Substitutions in a minibinder against a Parcubacteria GxxExxY protein

An exposed β-strand poses a double chemical problem: its backbone needs hydrogen-bond partners, while its side chains need a complementary surface. At this site on a GxxExxY protein from the Parcubacteria group, the strand mixes isoleucines with arginines and lies beside helices bearing aromatic and polar residues. All structures and binding outcomes below came from computation, and none was measured.

Target sequence: MESGIQPNQLPQKQSQKEIIYKELSFKIVGVLFSVHNELGRFEKEKRYSDLTELKLGEANLQYRRELNIGSNANIADFIIENLILLELKAKPSILKEDFRQIQNYLQKSQLKLGIIANFRNRYLKPVRIIRINKFKQ

Starting 75-residue binder: MEFTPEMVLKVLKALAIKFGFDDASDIEELIDFFKEMGIKTIAVFPSDDENTANALITYEENGEEKEKEIEVKLN

Initially, binder residues 40–44 paired with the backbone of target R128–N133, and the binder's first helix lay against target K22, R128 and I130. Each mutant was made from the current lead, at first this design, and compared with it. All substitutions were in the binder.

(1) The D26Y, A43V, V44D, E69Q mutant was predicted to associate less readily than the starting design, which was retained. No reliable complex emerged. In the pairing strand, A43 had touched target I129 and V44 had backbone-bonded to target R128. Elsewhere, E69 had formed a salt bridge with target K96, and loop residue D26 had no steady contact. Aspartate's poor strand propensity offered one possible cause.

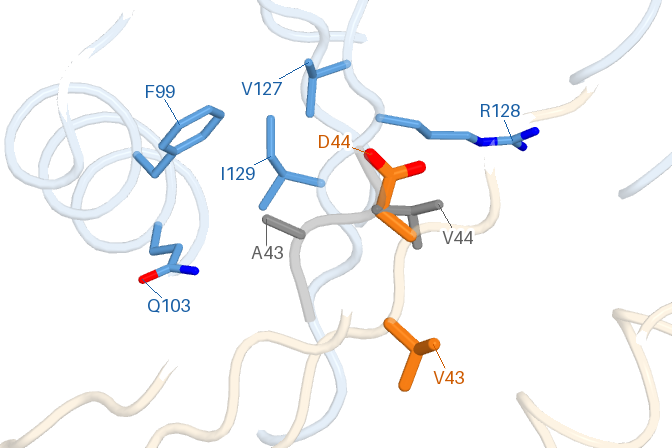
A43V and V44D overlaid on the earlier pose near target F99, R128 and I129, with old side chains gray, new ones orange and target residues blue. Only one of the repeated predictions is pictured each time, with dashes for its possible hydrogen bonds; a bond that most other predictions lack is treated as absent in the text.

(2) In the model, E28L, E29I and A43I appeared to compromise binding and were dropped. The binding mode was again uncertain. Neither glutamate, both in the second helix, had engaged the target steadily, so crowding between the larger I43 and target I129 was plausible, though not isolated.

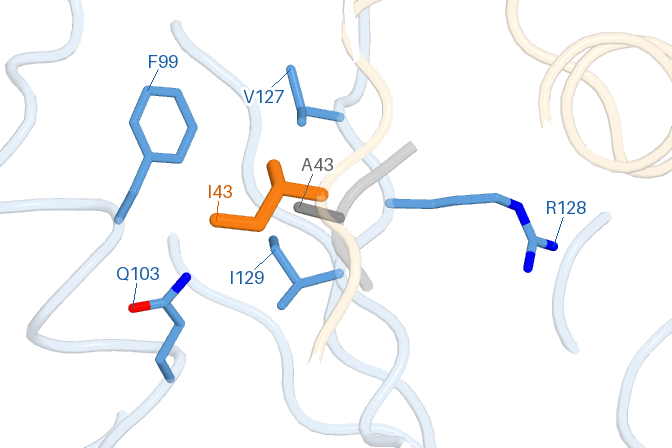
A43I near target F99, Q103 and I129.

(3) F3Y with F34Y was a neutral change by prediction, leaving the lead unchanged. Near the N-terminus, F3 had rested against target P126–R128, whereas Y3 met K125 and P126 and formed a backbone hydrogen bond with R128. In the second helix, Y34 firmed up a marginal contact with target I132. Both sites seemed to tolerate an added hydroxyl.

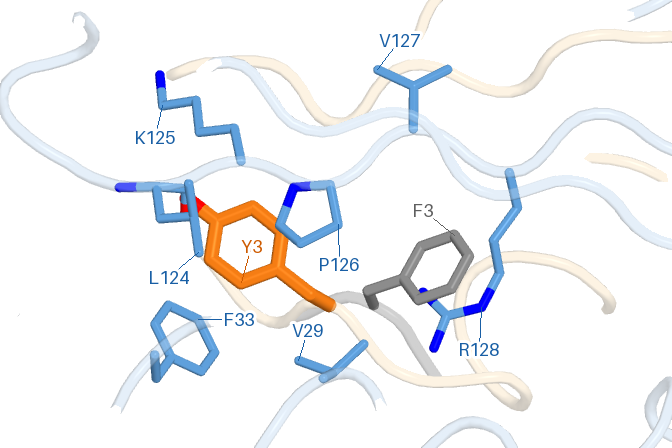
F3Y beside target K125, P126, V127 and R128.

(4) The F45W mutant was predicted to associate more readily and became the current lead. Like phenylalanine, tryptophan at this strand position lay against target F99 and V127, and its larger ring probably covered that hydrophobic patch more fully. Binder A43 also gained contact with target F99, and binder E2 with target F33.

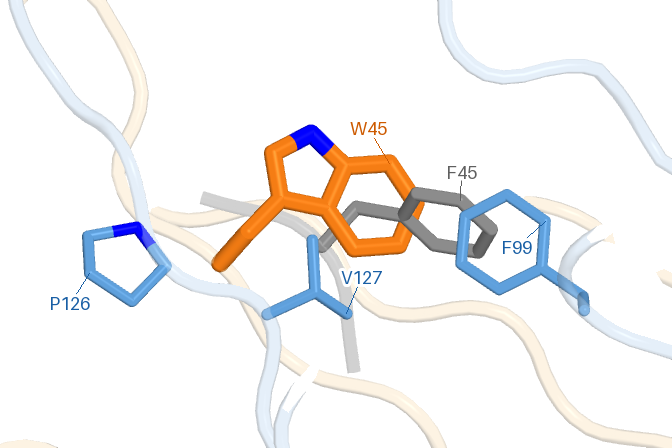
F45W with target F99, P126 and V127.

(5) Together, E6D, T41S and V44I appeared to boost modelled binding greatly and were carried forward. D6 kept the salt bridge to target K22, and I44 the backbone bond to target R128. S41 preserved the hydrogen bond to target Q103 while its nonpolar contact moved from Q103 to F135. Binder T58 also gained a hydrogen bond to Q103. These modest shifts did not explain so large a gain.

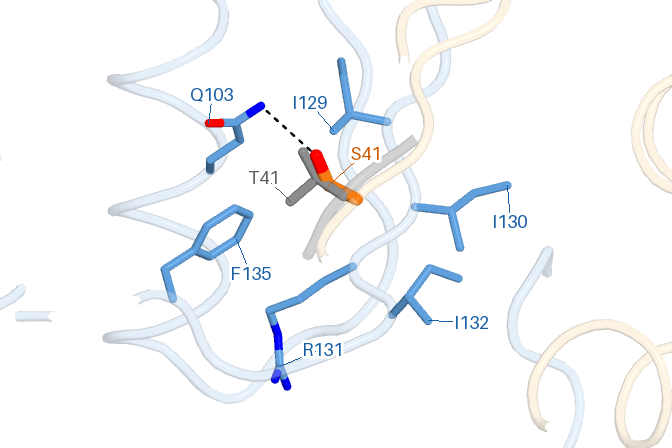
T41S near target Q103, R131 and F135.

(6) L12V, I42Y, A43Y and I44L amounted to a large predicted setback and were discarded. The mutant could not be placed reliably on the target. In the lead, L12 had covered target I130, A43 had touched target F99, and I42 and I44 had backbone-bonded to target I130 and R128. Adjacent tyrosines may have been too bulky for the paired strands.

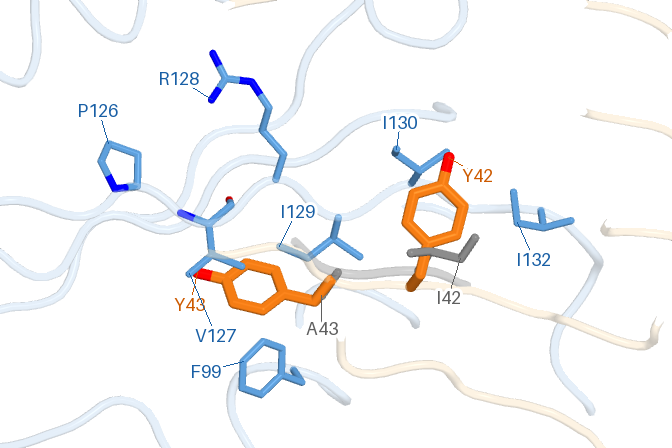
I42Y and A43Y overlaid on the earlier pose beside target F99, I129, I130 and I132.

(7) The F21M, I27L, E28D, K40L mutant was expected to bind more readily and became the current lead. In the second helix, D28 turned a glancing contact with target K17 into a salt bridge, and L27 reached target Y21. L40 kept the backbone bonds to target I132 and N133 and the contact with F135, but lost a hydrogen bond to K134. Loop position 21 still had no steady contact. The helix contacts may have helped, but no substitution was tested alone.

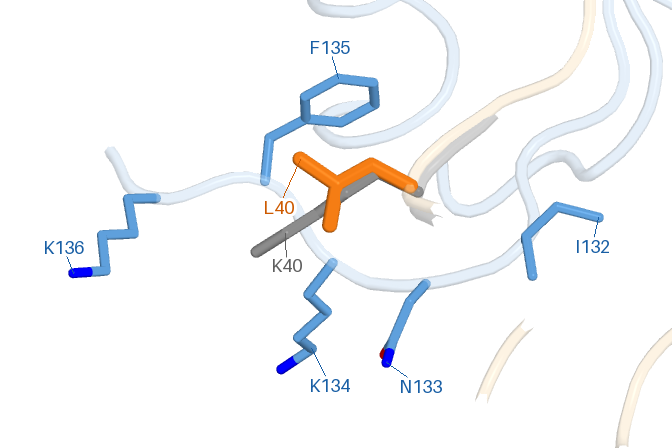
K40L alongside target I132, N133, K134 and F135.

(8) S41N, L56M and T58Y appeared to weaken predicted binding and were not kept. S41 and T58 had both hydrogen-bonded to target Q103. Their replacements only rested against it, with N41 bonding to target Q107 instead. In the second strand, M56 lost the contact L56 had made with target F99. Poorer complementarity to this target helix was a plausible cause.

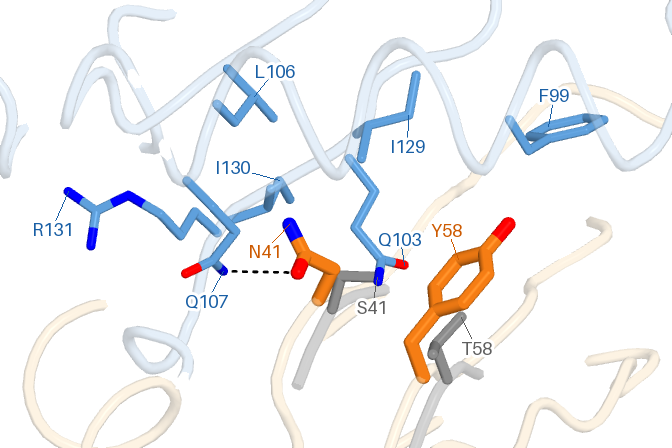
S41N and T58Y near target F99, Q103 and Q107.

(9) E65K was computed to be neutral, and the lead stood. Either side chain at this third-strand position touched target F135, suggesting that charge mattered little there. The salt bridge from binder D28 to target K17 disappeared without evident penalty, so it was probably not essential.

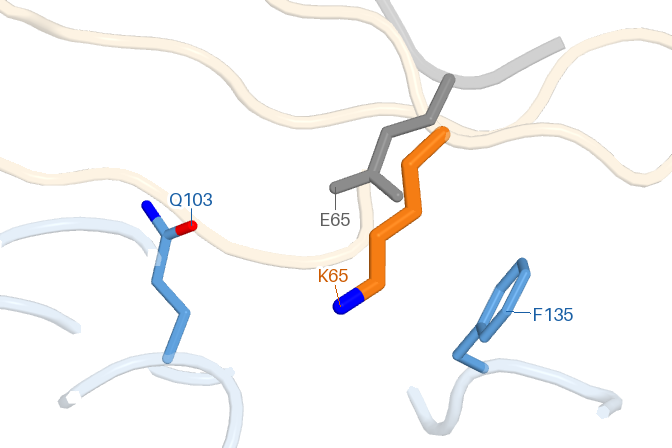
E65K with target Q103 and F135.

(10) The P5S, E60V, E65K mutant was predicted to associate about as readily as the current lead and did not replace it. In the first helix, S5 kept proline's contact with target K22 but not with F26. V60, previously a glutamate grazing target K136, joined K65 against target F135. The changes were either minor or offset one another.

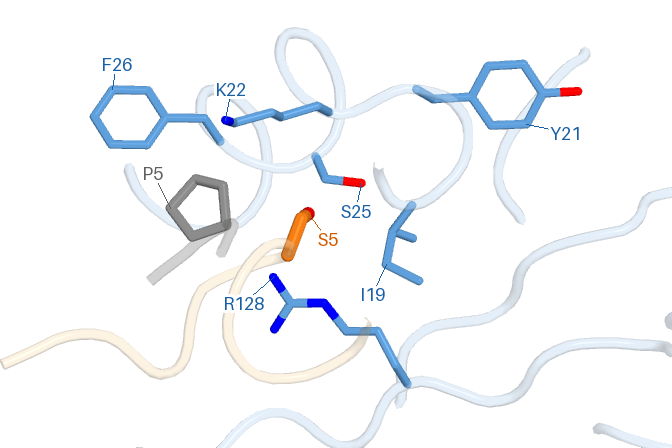
P5S near target K22, S25 and F26.

(11) A43S alone appeared to compromise modelled binding severely and was rejected. Alanine had contacted target F99 and I129, whereas serine retained only F99. A hydroxyl in this hydrophobic niche probably shed water without finding a partner. Together with the mutants carrying valine, isoleucine or tyrosine here, this suggested a need for a small, nonpolar residue.

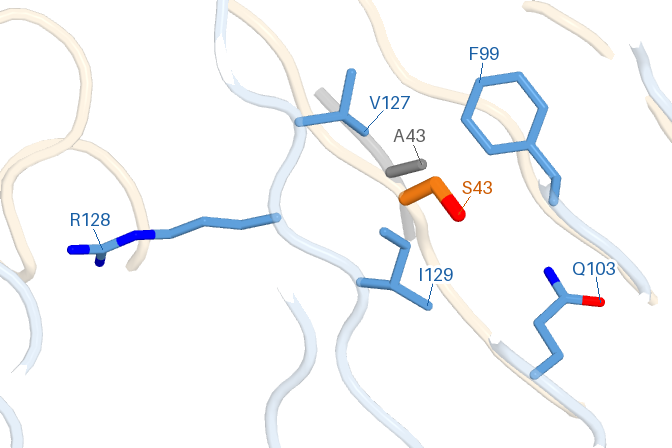
A43S beside target F99 and I129.

(12) F3I with E60S was a predicted setback and was set aside. I3 formed a backbone hydrogen bond with target R128, which F3 had only brushed in this lead, but binder V8 lost its contact with that arginine. S60 gave up a marginal contact with target K136. These changes did not clearly account for the result.

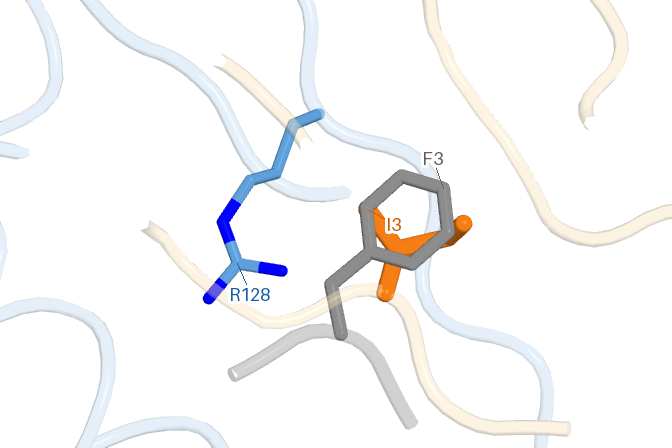
F3I and target R128.

(13) The F3Y, V8E, S47G mutant was predicted to associate far less readily, so the lead remained. Y3 leaned on target R128. In the first helix, E8 retained valine's contact with R128, added a salt bridge to it and touched target I20. Loop residue G47 lost a faint contact with target K125. Since F3Y had been tolerated earlier, a partly buried carboxylate or a looser loop seemed the likelier cause.

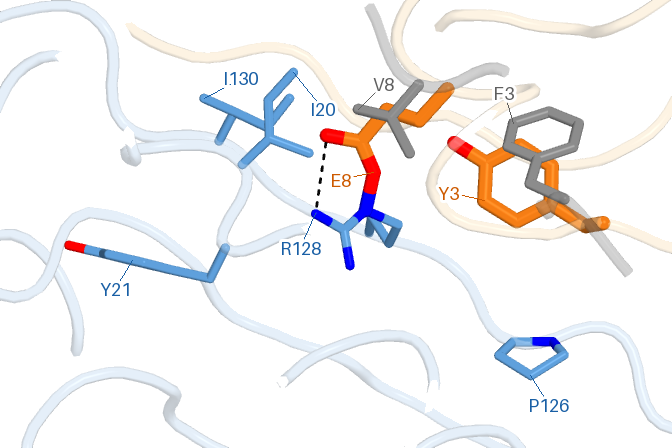
V8E and F3Y near target I20, P126, R128 and I130.

(14) D28W and K35I appeared to reduce computed binding sharply and were dropped. W28 lost aspartate's salt bridge to target K17 and found no steady partner. I35 touched target I132 but no longer reached N133, as lysine had. The salt bridge had been dispensable in other mutants, so an exposed tryptophan or a β-branched residue in the second helix may have cost more.

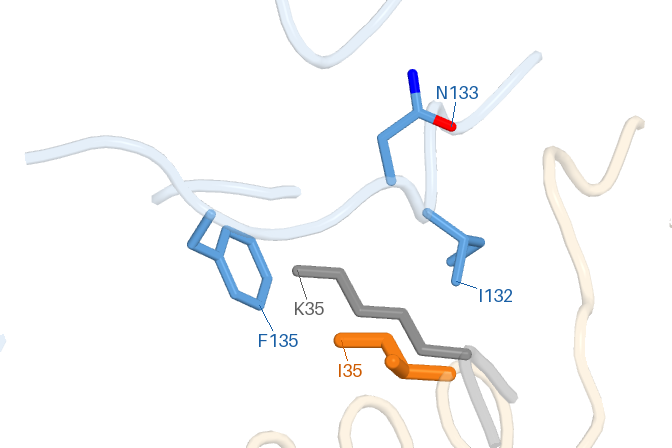
K35I near target I132, N133 and F135.

(15) P5K, L12R, D28E and S41N made for a large predicted setback and were not retained. The binder adopted a different pose. R12 left the leucine's site on target I130 and bonded to the backbone of I132 and F135. K5 moved from target K22 and F26 to E18, E28 lost target K17, and N41 hydrogen-bonded to target R131 instead of Q103. Placing a charge at a hydrophobic contact may have driven the rearrangement.

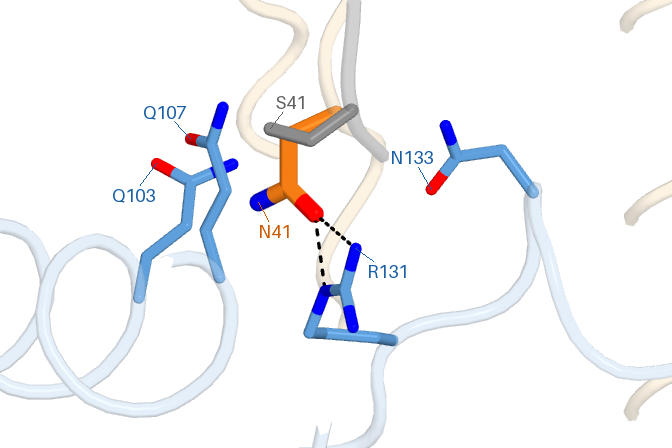
S41N with target Q103, Q107 and R131, the old binder overlaid on the new pose.

(16) The E2K, P5A, D28E mutant was expected to associate less readily, and the lead was kept. K2 lost contact with target F33, A5 retained target K22 but lost F26, and E28 no longer paired with target K17. Similar losses at positions 5 and 28 had been tolerated in mutant 10, which tentatively implicated the charge reversal near the basic target strand.

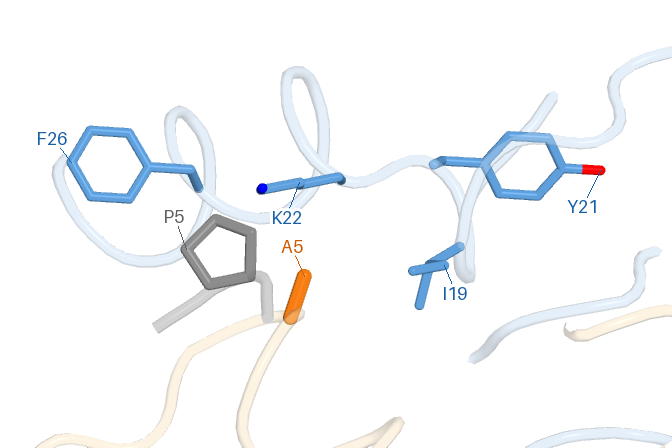
P5A near target K22 and F26.

(17) K35Y and S41F appeared to boost modelled binding and gave the new lead. Y35 kept the contacts with target I132 and N133 and extended to K134. F41 gave up the hydrogen bond to target Q103 and the contact with F135, spreading instead across Q103, L106, I129 and R131. Broader ring contacts probably outweighed these losses and that of binder L40's backbone bond to target N133, although the two contributions were not separated.

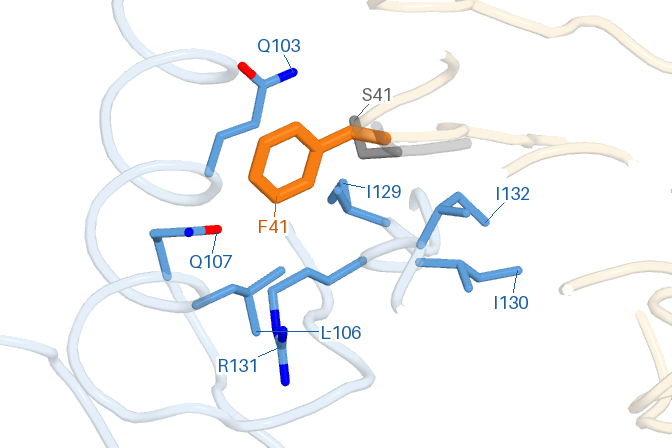
S41F among target Q103, L106, I129 and R131.

This last mutant was the best overall, with a confidently modelled interface and far better predicted binding than the starting design. It carried E6D, F21M, I27L, E28D, K35Y, K40L, T41F, V44I and F45W.

Final sequence: MEFTPDMVLKVLKALAIKFGMDDASDLDELIDFFYEMGILFIAIWPSDDENTANALITYEENGEEKEKEIEVKLN

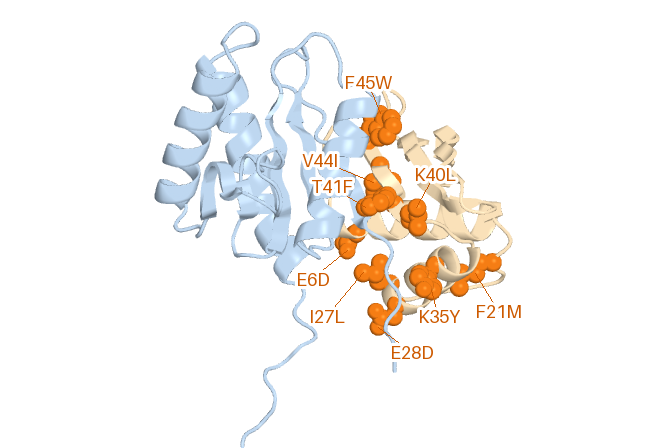
The final complex, with the target pale blue, the binder pale orange and side chains differing from the start shown as orange spheres.

The predictions favored a binder strand whose positions 40, 42 and 44 paired with the backbone of target I132, I130 and R128. Along that strand, they favored a small, nonpolar alanine at 43 between large aromatics: tryptophan at 45 against target F99 and V127, and phenylalanine at 41 against target L106 and I129. Of these, only positions 43 and 45 were tested singly. In the best design, binder V8, L12 and Y35 covered target R128, I130 and I132–K134, respectively, while L56 met target F99 and T58 hydrogen-bonded to target Q103. Acidic binder residues paired with the target's basic rim, although an added salt bridge did not guarantee a predicted gain. The clearest change to avoid was serine at 43. Combined substitutions also argued, less directly, against bulk at 43, asparagine at 41, lysine at 2, and charge at hydrophobic positions 8, 12 and 44.